Side-chain recognition between a minibinder and a GHMP kinase family protein

The target is a GHMP kinase C-terminal domain-containing protein from Protostomia. Its site is a largely helical surface, bordered by loops, with both nonpolar and charged side chains. The binder has 63 residues and presents a helix and several strands to this surface.

Target sequence: MGTVGTFLNRPLNGGHNTLRDVASIDELEQAHDKMSPITYRRAHHVITEIQRTQAGAQALENGDYNEFGRLMYESHESLRTYFEVSCAELDQLVDLARSVDGVFGSRMTGAGFGGCTVTLVKKSSVEKCMETIKNNYKGKASFYQFEPSDGARSIDIKKAE

Starting binder sequence: SIMELEFPVKSSKEGRELARFVAWFLAGGRDDVDIRVYEDRDENGRIIWVLELKNLRLIFPVQ

All structures and binding changes here come from computer modelling of the interface, not from measurement. Each trial mutates the incumbent, the best binder so far.

The first trial puts proline in place of Leu53 and glutamate in place of Leu58. Both sit on binder strands, where Leu53 grazes target Leu19 and Leu58 rests on target Ile50. The prediction places the pair far below the incumbent, with no reliable bound arrangement. Proline may disrupt its strand, and glutamate brings charge to a nonpolar contact, so either could be responsible.

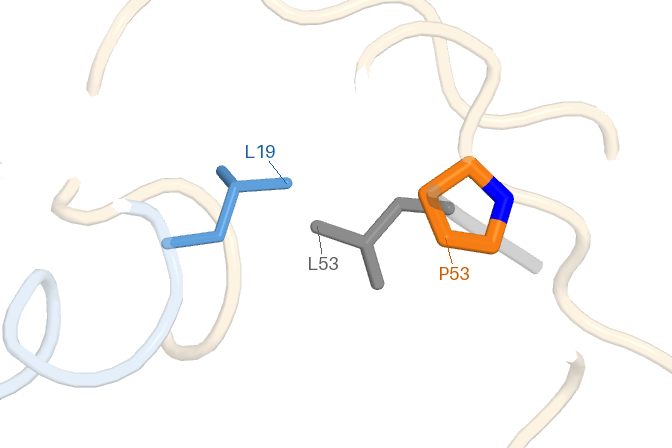
Proline (orange) in place of Leu53 (gray), overlaid on the earlier pose beside target Leu19 (blue). Throughout, dashed lines are the polar contacts of just the one model drawn; the text counts only contacts that most of the models share.

The second trial alters the binder helix, with glutamate in place of Leu18 and lysine in place of Arg20. Leu18 lies against target Arg42, Ala43 and Phe83, while Arg20 brushes target Val4. Were the binder to take on both, the predicted result would be a large loss of binding. No dependable complex emerges. Lysine preserves the charge at position 20, so burial of a carboxylate at 18 is the likelier cause.

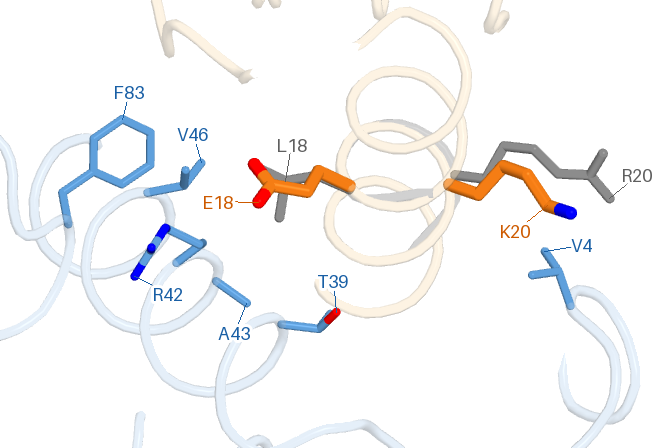
Glutamate in place of Leu18 and lysine in place of Arg20, overlaid on the earlier pose with target Val4, Arg42, Ala43 and Phe83.

The third trial puts valine in place of Phe25, a helix residue touching target Ala23, Glu27, Leu28 and Ile47. Following this mutation, the modelled complex shows greatly improved binding, and the variant becomes the incumbent. Valine keeps all those partners except Ala23. The binder shifts, bringing its Phe21, Val22 and Leu26 against target Ala31, Ala43 and Ala23, respectively. The smaller side chain probably lets the helix settle more fully onto the site.

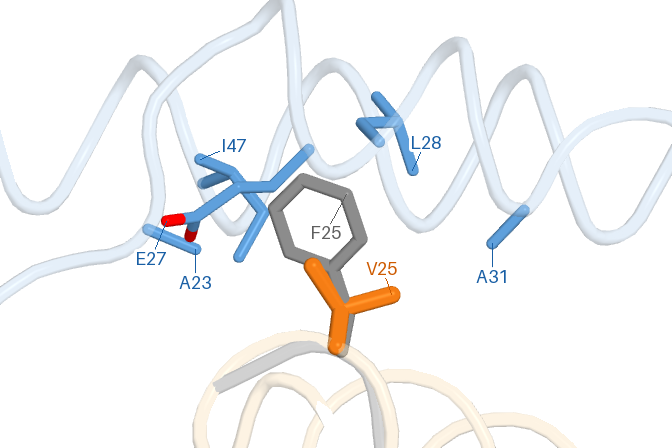
Valine in place of Phe25, with the old binder overlaid on the new pose near target Glu27, Leu28 and Ile47.

The fourth trial puts leucine in place of the neighbouring Trp24, which leans on target Ala31. If tested, it is expected to come out far behind the incumbent. Leucine finds no lasting partner, and the binder moves so that its Met3 meets target Leu19. In this setting, the shorter side chain may be unable to reach the surface.

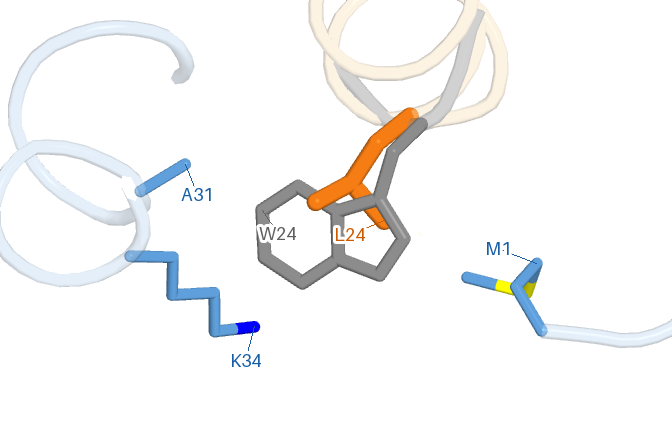
Leucine in place of Trp24, with target Met1, Ala31 and Lys34.

The fifth trial puts asparagine in place of Glu6 and glutamine in place of Glu14. Glu6, on the first strand, has no stable target contact, whereas Glu14, on the helix, forms a salt bridge with target Arg42. Predicted affinity stands far below that of the incumbent, and the binder cannot be placed with confidence. Loss of the ion pair is a plausible cause, although the two mutations are not separated.

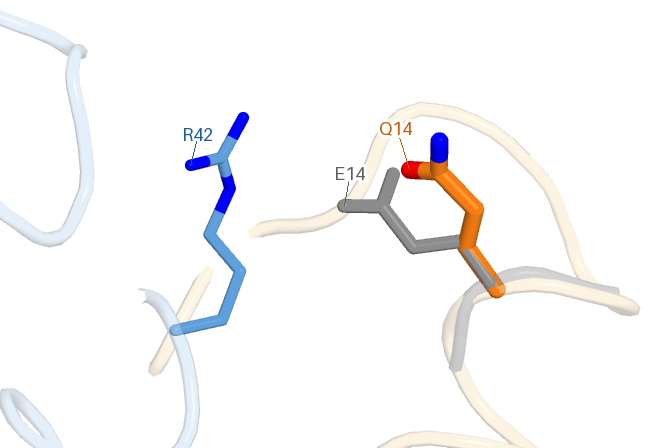
Glutamine in place of Glu14, overlaid on the earlier pose beside target Arg42.

The sixth trial puts asparagine in place of Val25, which nestles against target Glu27, Leu28 and Ile47. The variant's computed grip is far looser than before, and its placement is uncertain. Asparagine is close to valine in size, which points to polarity: its amide would give up water to face leucine and isoleucine side chains that offer no hydrogen bonds.

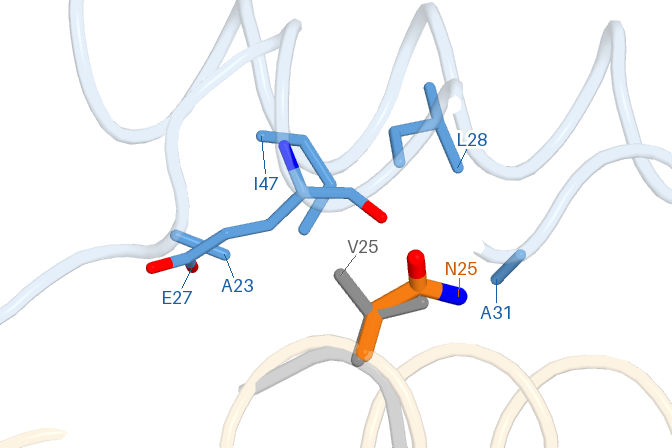
Asparagine in place of Val25, overlaid on the earlier pose with target Glu27, Leu28 and Ile47.

The seventh trial puts aspartate in place of both Glu14, the partner of target Arg42, and Leu58, which covers target Ile50. The model ranks the pair far below the incumbent and finds no convincing complex. Aspartate keeps the charge at 14 but may lack the reach, while at 58 it replaces a hydrophobic contact with a charge. Either or both could explain the loss.

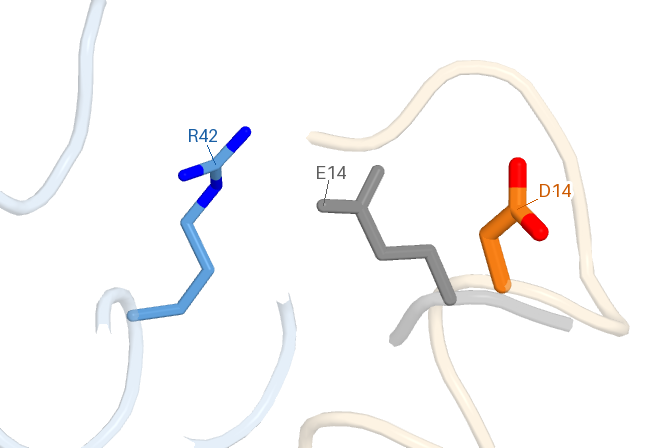
Aspartate in place of Glu14, overlaid on the earlier pose beside target Arg42.

The eighth trial puts methionine in place of both Pro8 and Asn55, in binder loops. Pro8 skims target Phe83, and Asn55 has no regular partner. Were the binder to adopt them, a loss of binding would be expected. The pose changes, but Met8 still only skims Phe83 and Met55 gains nothing, so the contacts do not explain the result.

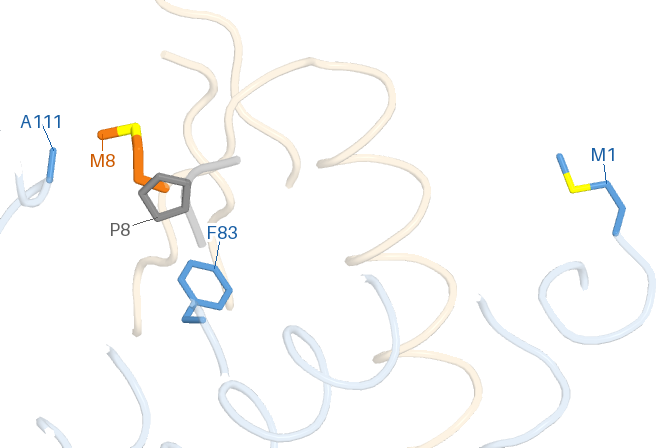
Methionine in place of Pro8, with target Met1, Phe83 and Ala111.

The ninth trial puts leucine in place of Trp24 and phenylalanine in place of Leu26, helix residues that touch target Ala31 and Ala23, respectively. Following these mutations, the predicted complex shows severely impaired binding. In a shifted pose, Phe26 reaches target Val22, Ala23 and Ile50, but Leu24 merely brushes target Lys34. The ring's wider contact apparently fails to offset a leucine already unfavourable in this incumbent.

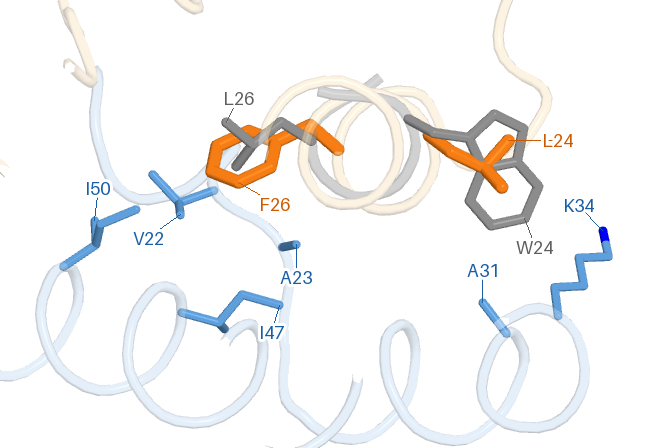
Phenylalanine in place of Leu26 and leucine in place of Trp24, with target Val22, Ala23, Ala31, Lys34 and Ile50.

The tenth trial puts glutamine in place of Leu5, which extends from the first strand to target Ile50 and Thr53. In a test, it is predicted to fall behind the incumbent. Glutamine hydrogen-bonds to Thr53 but leaves Ile50, and the binder shifts, bringing its Arg30 against target Leu8. These particular gains seem not to repay the lost packing.

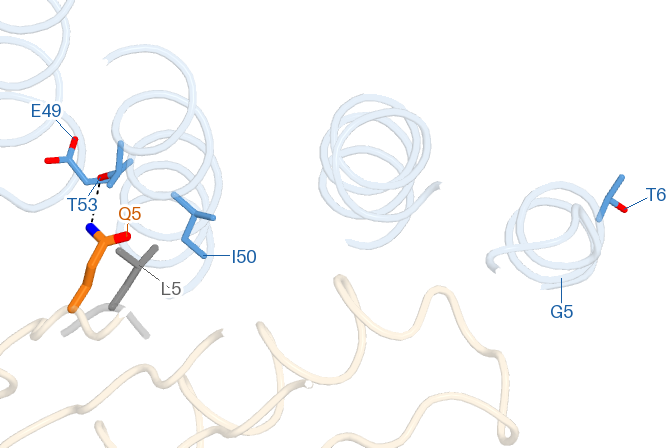
Glutamine in place of Leu5, with target Glu49, Ile50 and Thr53.

The eleventh trial puts arginine in place of Leu5, beside target Ile50 and Thr53, and glutamine in place of Trp24, beside target Ala31. Computed affinity stands about level with that of the incumbent, which is retained. Arg5 lies along target Glu49 in a salt bridge and hydrogen-bonds to target Thr53, but approaches the like charge of target Arg107. As the binder moves, its Gln24 meets target Phe7 and its Leu26 leaves target Ala23. Gains and losses may roughly cancel.

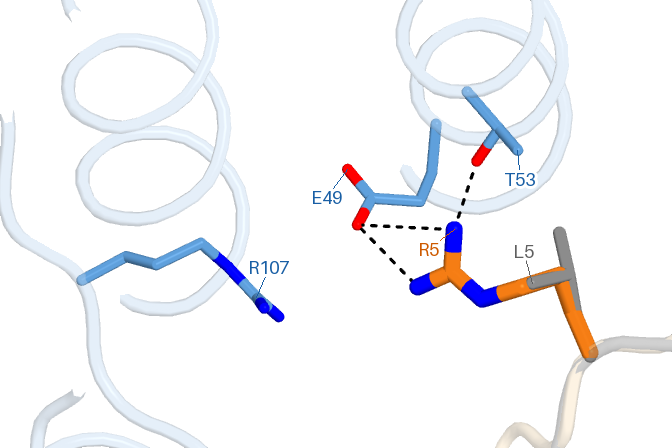
Arginine in place of Leu5, with the old binder overlaid on the new pose near target Glu49, Thr53 and Arg107.

The twelfth trial puts alanine in place of Phe21 and serine in place of Arg46. On the helix, Phe21 spans target Leu28, Ala31, Met35, Thr39 and Ala43, while Arg46, on a strand, makes no lasting contact. The variant's predicted grip is tighter than before, and both mutations are carried forward. Ala21 only grazes target Met35 and Thr39, and Ser46 remains unengaged. The pose shifts, suggesting that the ring may have crowded the site despite its many contacts, though serine's share is unknown.

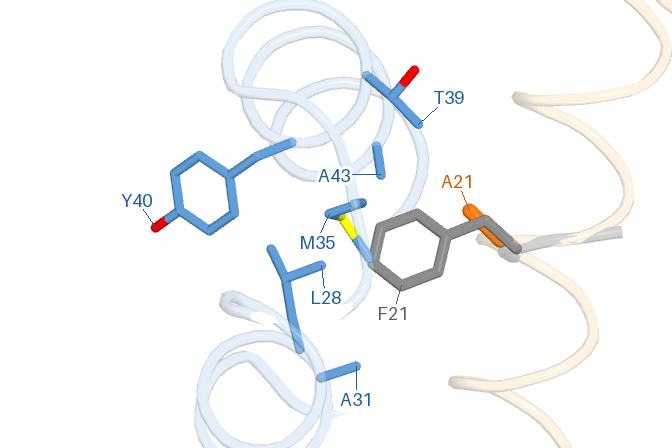
Alanine in place of Phe21, with target Leu28, Ala31, Met35, Thr39 and Ala43.

The thirteenth trial puts glutamate in place of Leu18, which contacts target Arg42, Ala43 and Phe83, and valine in place of Gly28, a loop residue lightly touching target Glu27. Modelling places the pair far below the incumbent, without a trustworthy pose. Valine could strain the loop, but both variants carrying Glu18 fare badly, which suggests that this patch prefers a nonpolar partner despite its arginine.

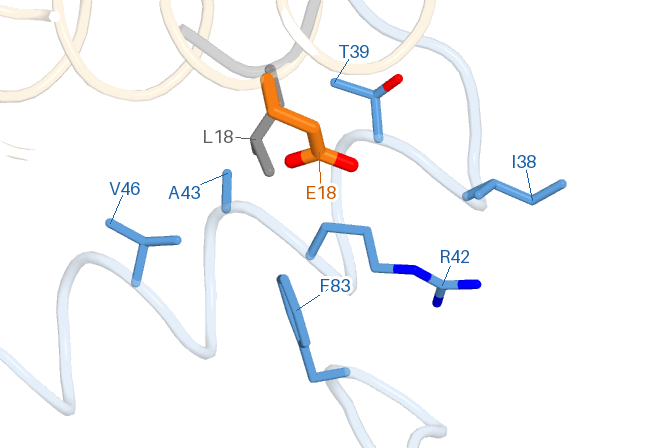
Glutamate in place of Leu18, overlaid on the earlier pose with target Arg42, Ala43, Val46 and Phe83.

The fourteenth trial puts glutamate in place of Leu5, now resting on target Ile50, and valine in place of Leu53, which has no steady partner. Were the binder to accept both, predicted binding would be about unchanged, so the incumbent stays. Glu5 hydrogen-bonds to target Thr53 near the like charge of target Glu49, and a shift brings binder Trp24 onto target Glu27. The new contacts may balance the repulsion and lost packing.

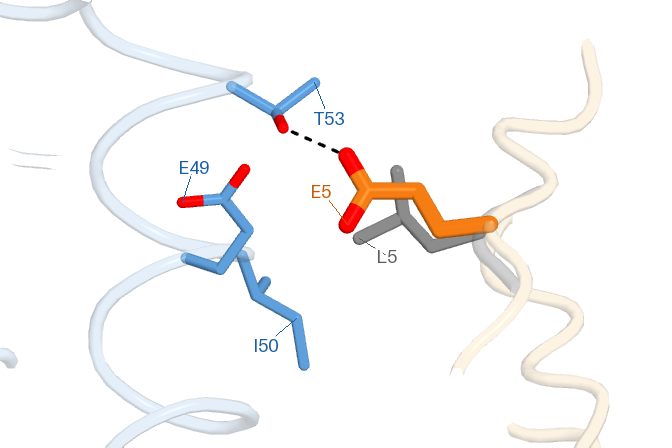
Glutamate in place of Leu5, with target Glu49, Ile50 and Thr53.

The fifteenth trial puts leucine in place of Trp24, still against target Ala31, and tyrosine in place of the unengaged Leu53. Following these mutations, the modelled complex shows improved binding, and the variant becomes the incumbent. The pose adjusts so that Leu24 lies on target Ala31 and Lys34, and binder Ala21 on target Met35. Tyr53 makes no persistent contact. Leucine at 24 fared badly before, so the removal of binder Phe21 may have brought the surface within its reach, although an indirect effect of tyrosine is also possible.

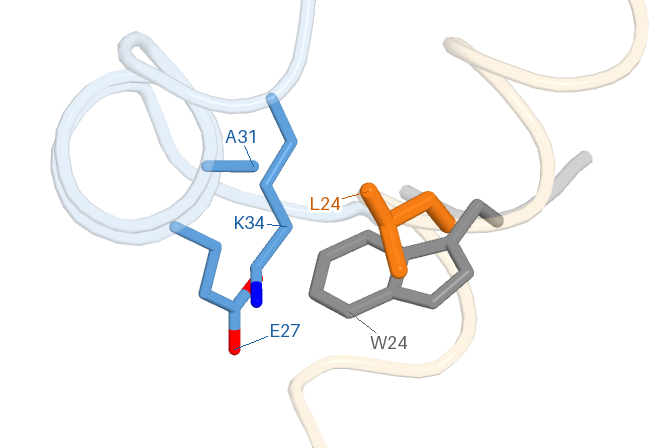
Leucine in place of Trp24, with target Glu27, Ala31 and Lys34.

The sixteenth trial puts leucine in place of Pro8, which now sits against target Ala111. If tested, it is expected to come out about level with the incumbent, and it is not kept. The binder shifts, and leucine only brushes target Phe83 and Ala111, apparently finding little use for its extra bulk.

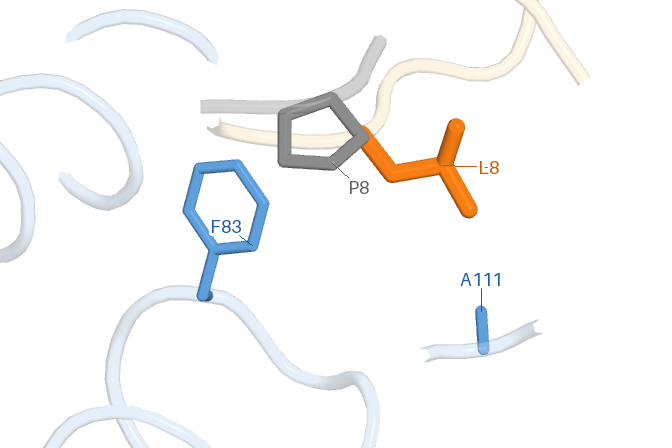
Leucine in place of Pro8, with target Phe83 and Ala111.

The seventeenth trial puts isoleucine in place of Leu5, which touches target Ile50. Modelled affinity stands roughly level with that of the incumbent, which remains. Isoleucine keeps Ile50 and adds target Thr53, and the two isomers probably bury similar amounts of nonpolar surface.

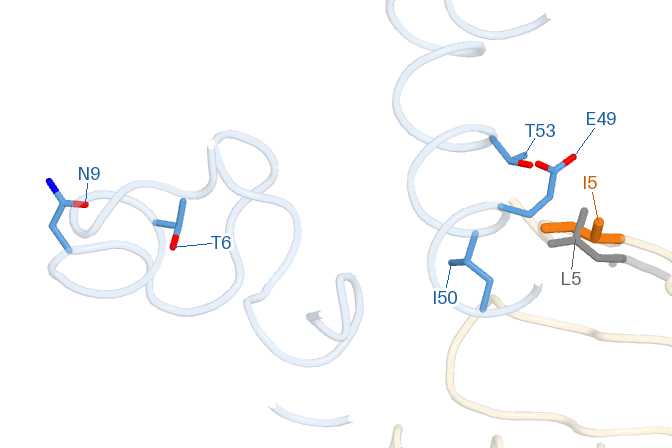
Isoleucine in place of Leu5, with target Glu49, Ile50 and Thr53.

The eighteenth trial puts tyrosine in place of both Ser1, which has no stable contact, and Val25, which meets target Glu27, Leu28 and Ile47. The variant's predicted grip is far looser than before. Tyr25 keeps only Ile47, and in the shifted pose binder Leu24 loses target Ala31 and Lys34. Although not isolated here, the ring at 25 probably props the helix away, as phenylalanine appeared to do.

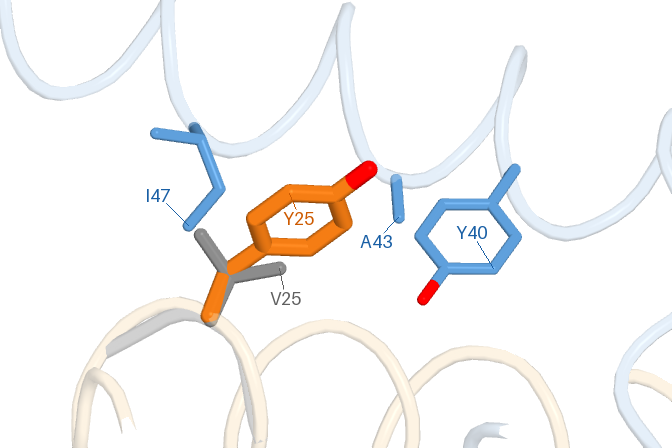
Tyrosine in place of Val25, with the old binder overlaid on the new pose near target Tyr40, Ala43 and Ile47.

The best design overall comes from the fifteenth trial and differs from the start by Ala21, Leu24, Val25, Ser46 and Tyr53. Its predicted binding is far better than that of the starting binder, and its interface is modelled with confidence.

Final binder sequence: SIMELEFPVKSSKEGRELARAVALVLAGGRDDVDIRVYEDRDENGSIIWVLEYKNLRLIFPVQ

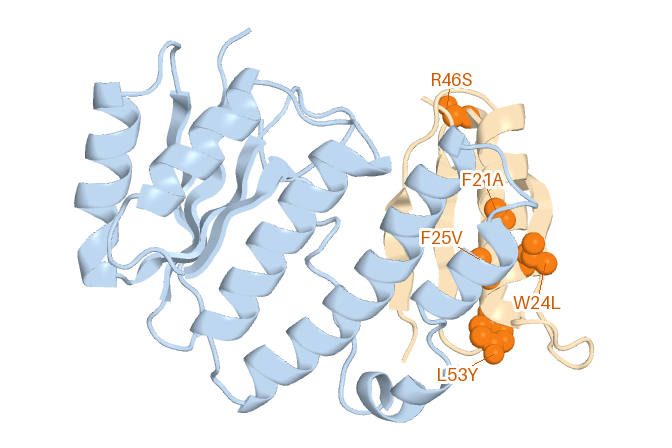
The whole final complex, with the target pale blue, the binder pale orange and side chains that differ from the start as orange spheres.

Against this target, the predictions favour a binder helix with a compact, nonpolar face. The clearest preference is for valine at 25, against target Glu27, Leu28 and Ile47. Binder Leu18 and Val22 cover the patch around target Ala43 and Val46, while Glu14 pairs with target Arg42. Ala21 and Leu24 fit beside target Met35, Ala31 and Lys34, though each arrives with another mutation, and leucine is favoured only in a design that already has Ala21.

On the strands, binder Leu5, Leu56 and Leu58 gather around target Ile50. Position 5 is fairly tolerant, accepting isoleucine and, in paired mutations, arginine or glutamate, although glutamine alone ranks lower. Binder Pro8 meets target Ala111 and gains nothing from the larger residues tried. Other contacts are modelled but never varied: binder Met3 with target Thr53 and Gln54, binder Phe7 with target His45, Val46, Glu49 and Phe83, and a salt bridge from binder Lys54 to target Asp21.

The predictions disfavour an aromatic ring or a polar amide at binder position 25. On the evidence of paired mutations, they also favour keeping acidic residues away from 18 and 58, and preserving both the charge and the length of glutamate at 14.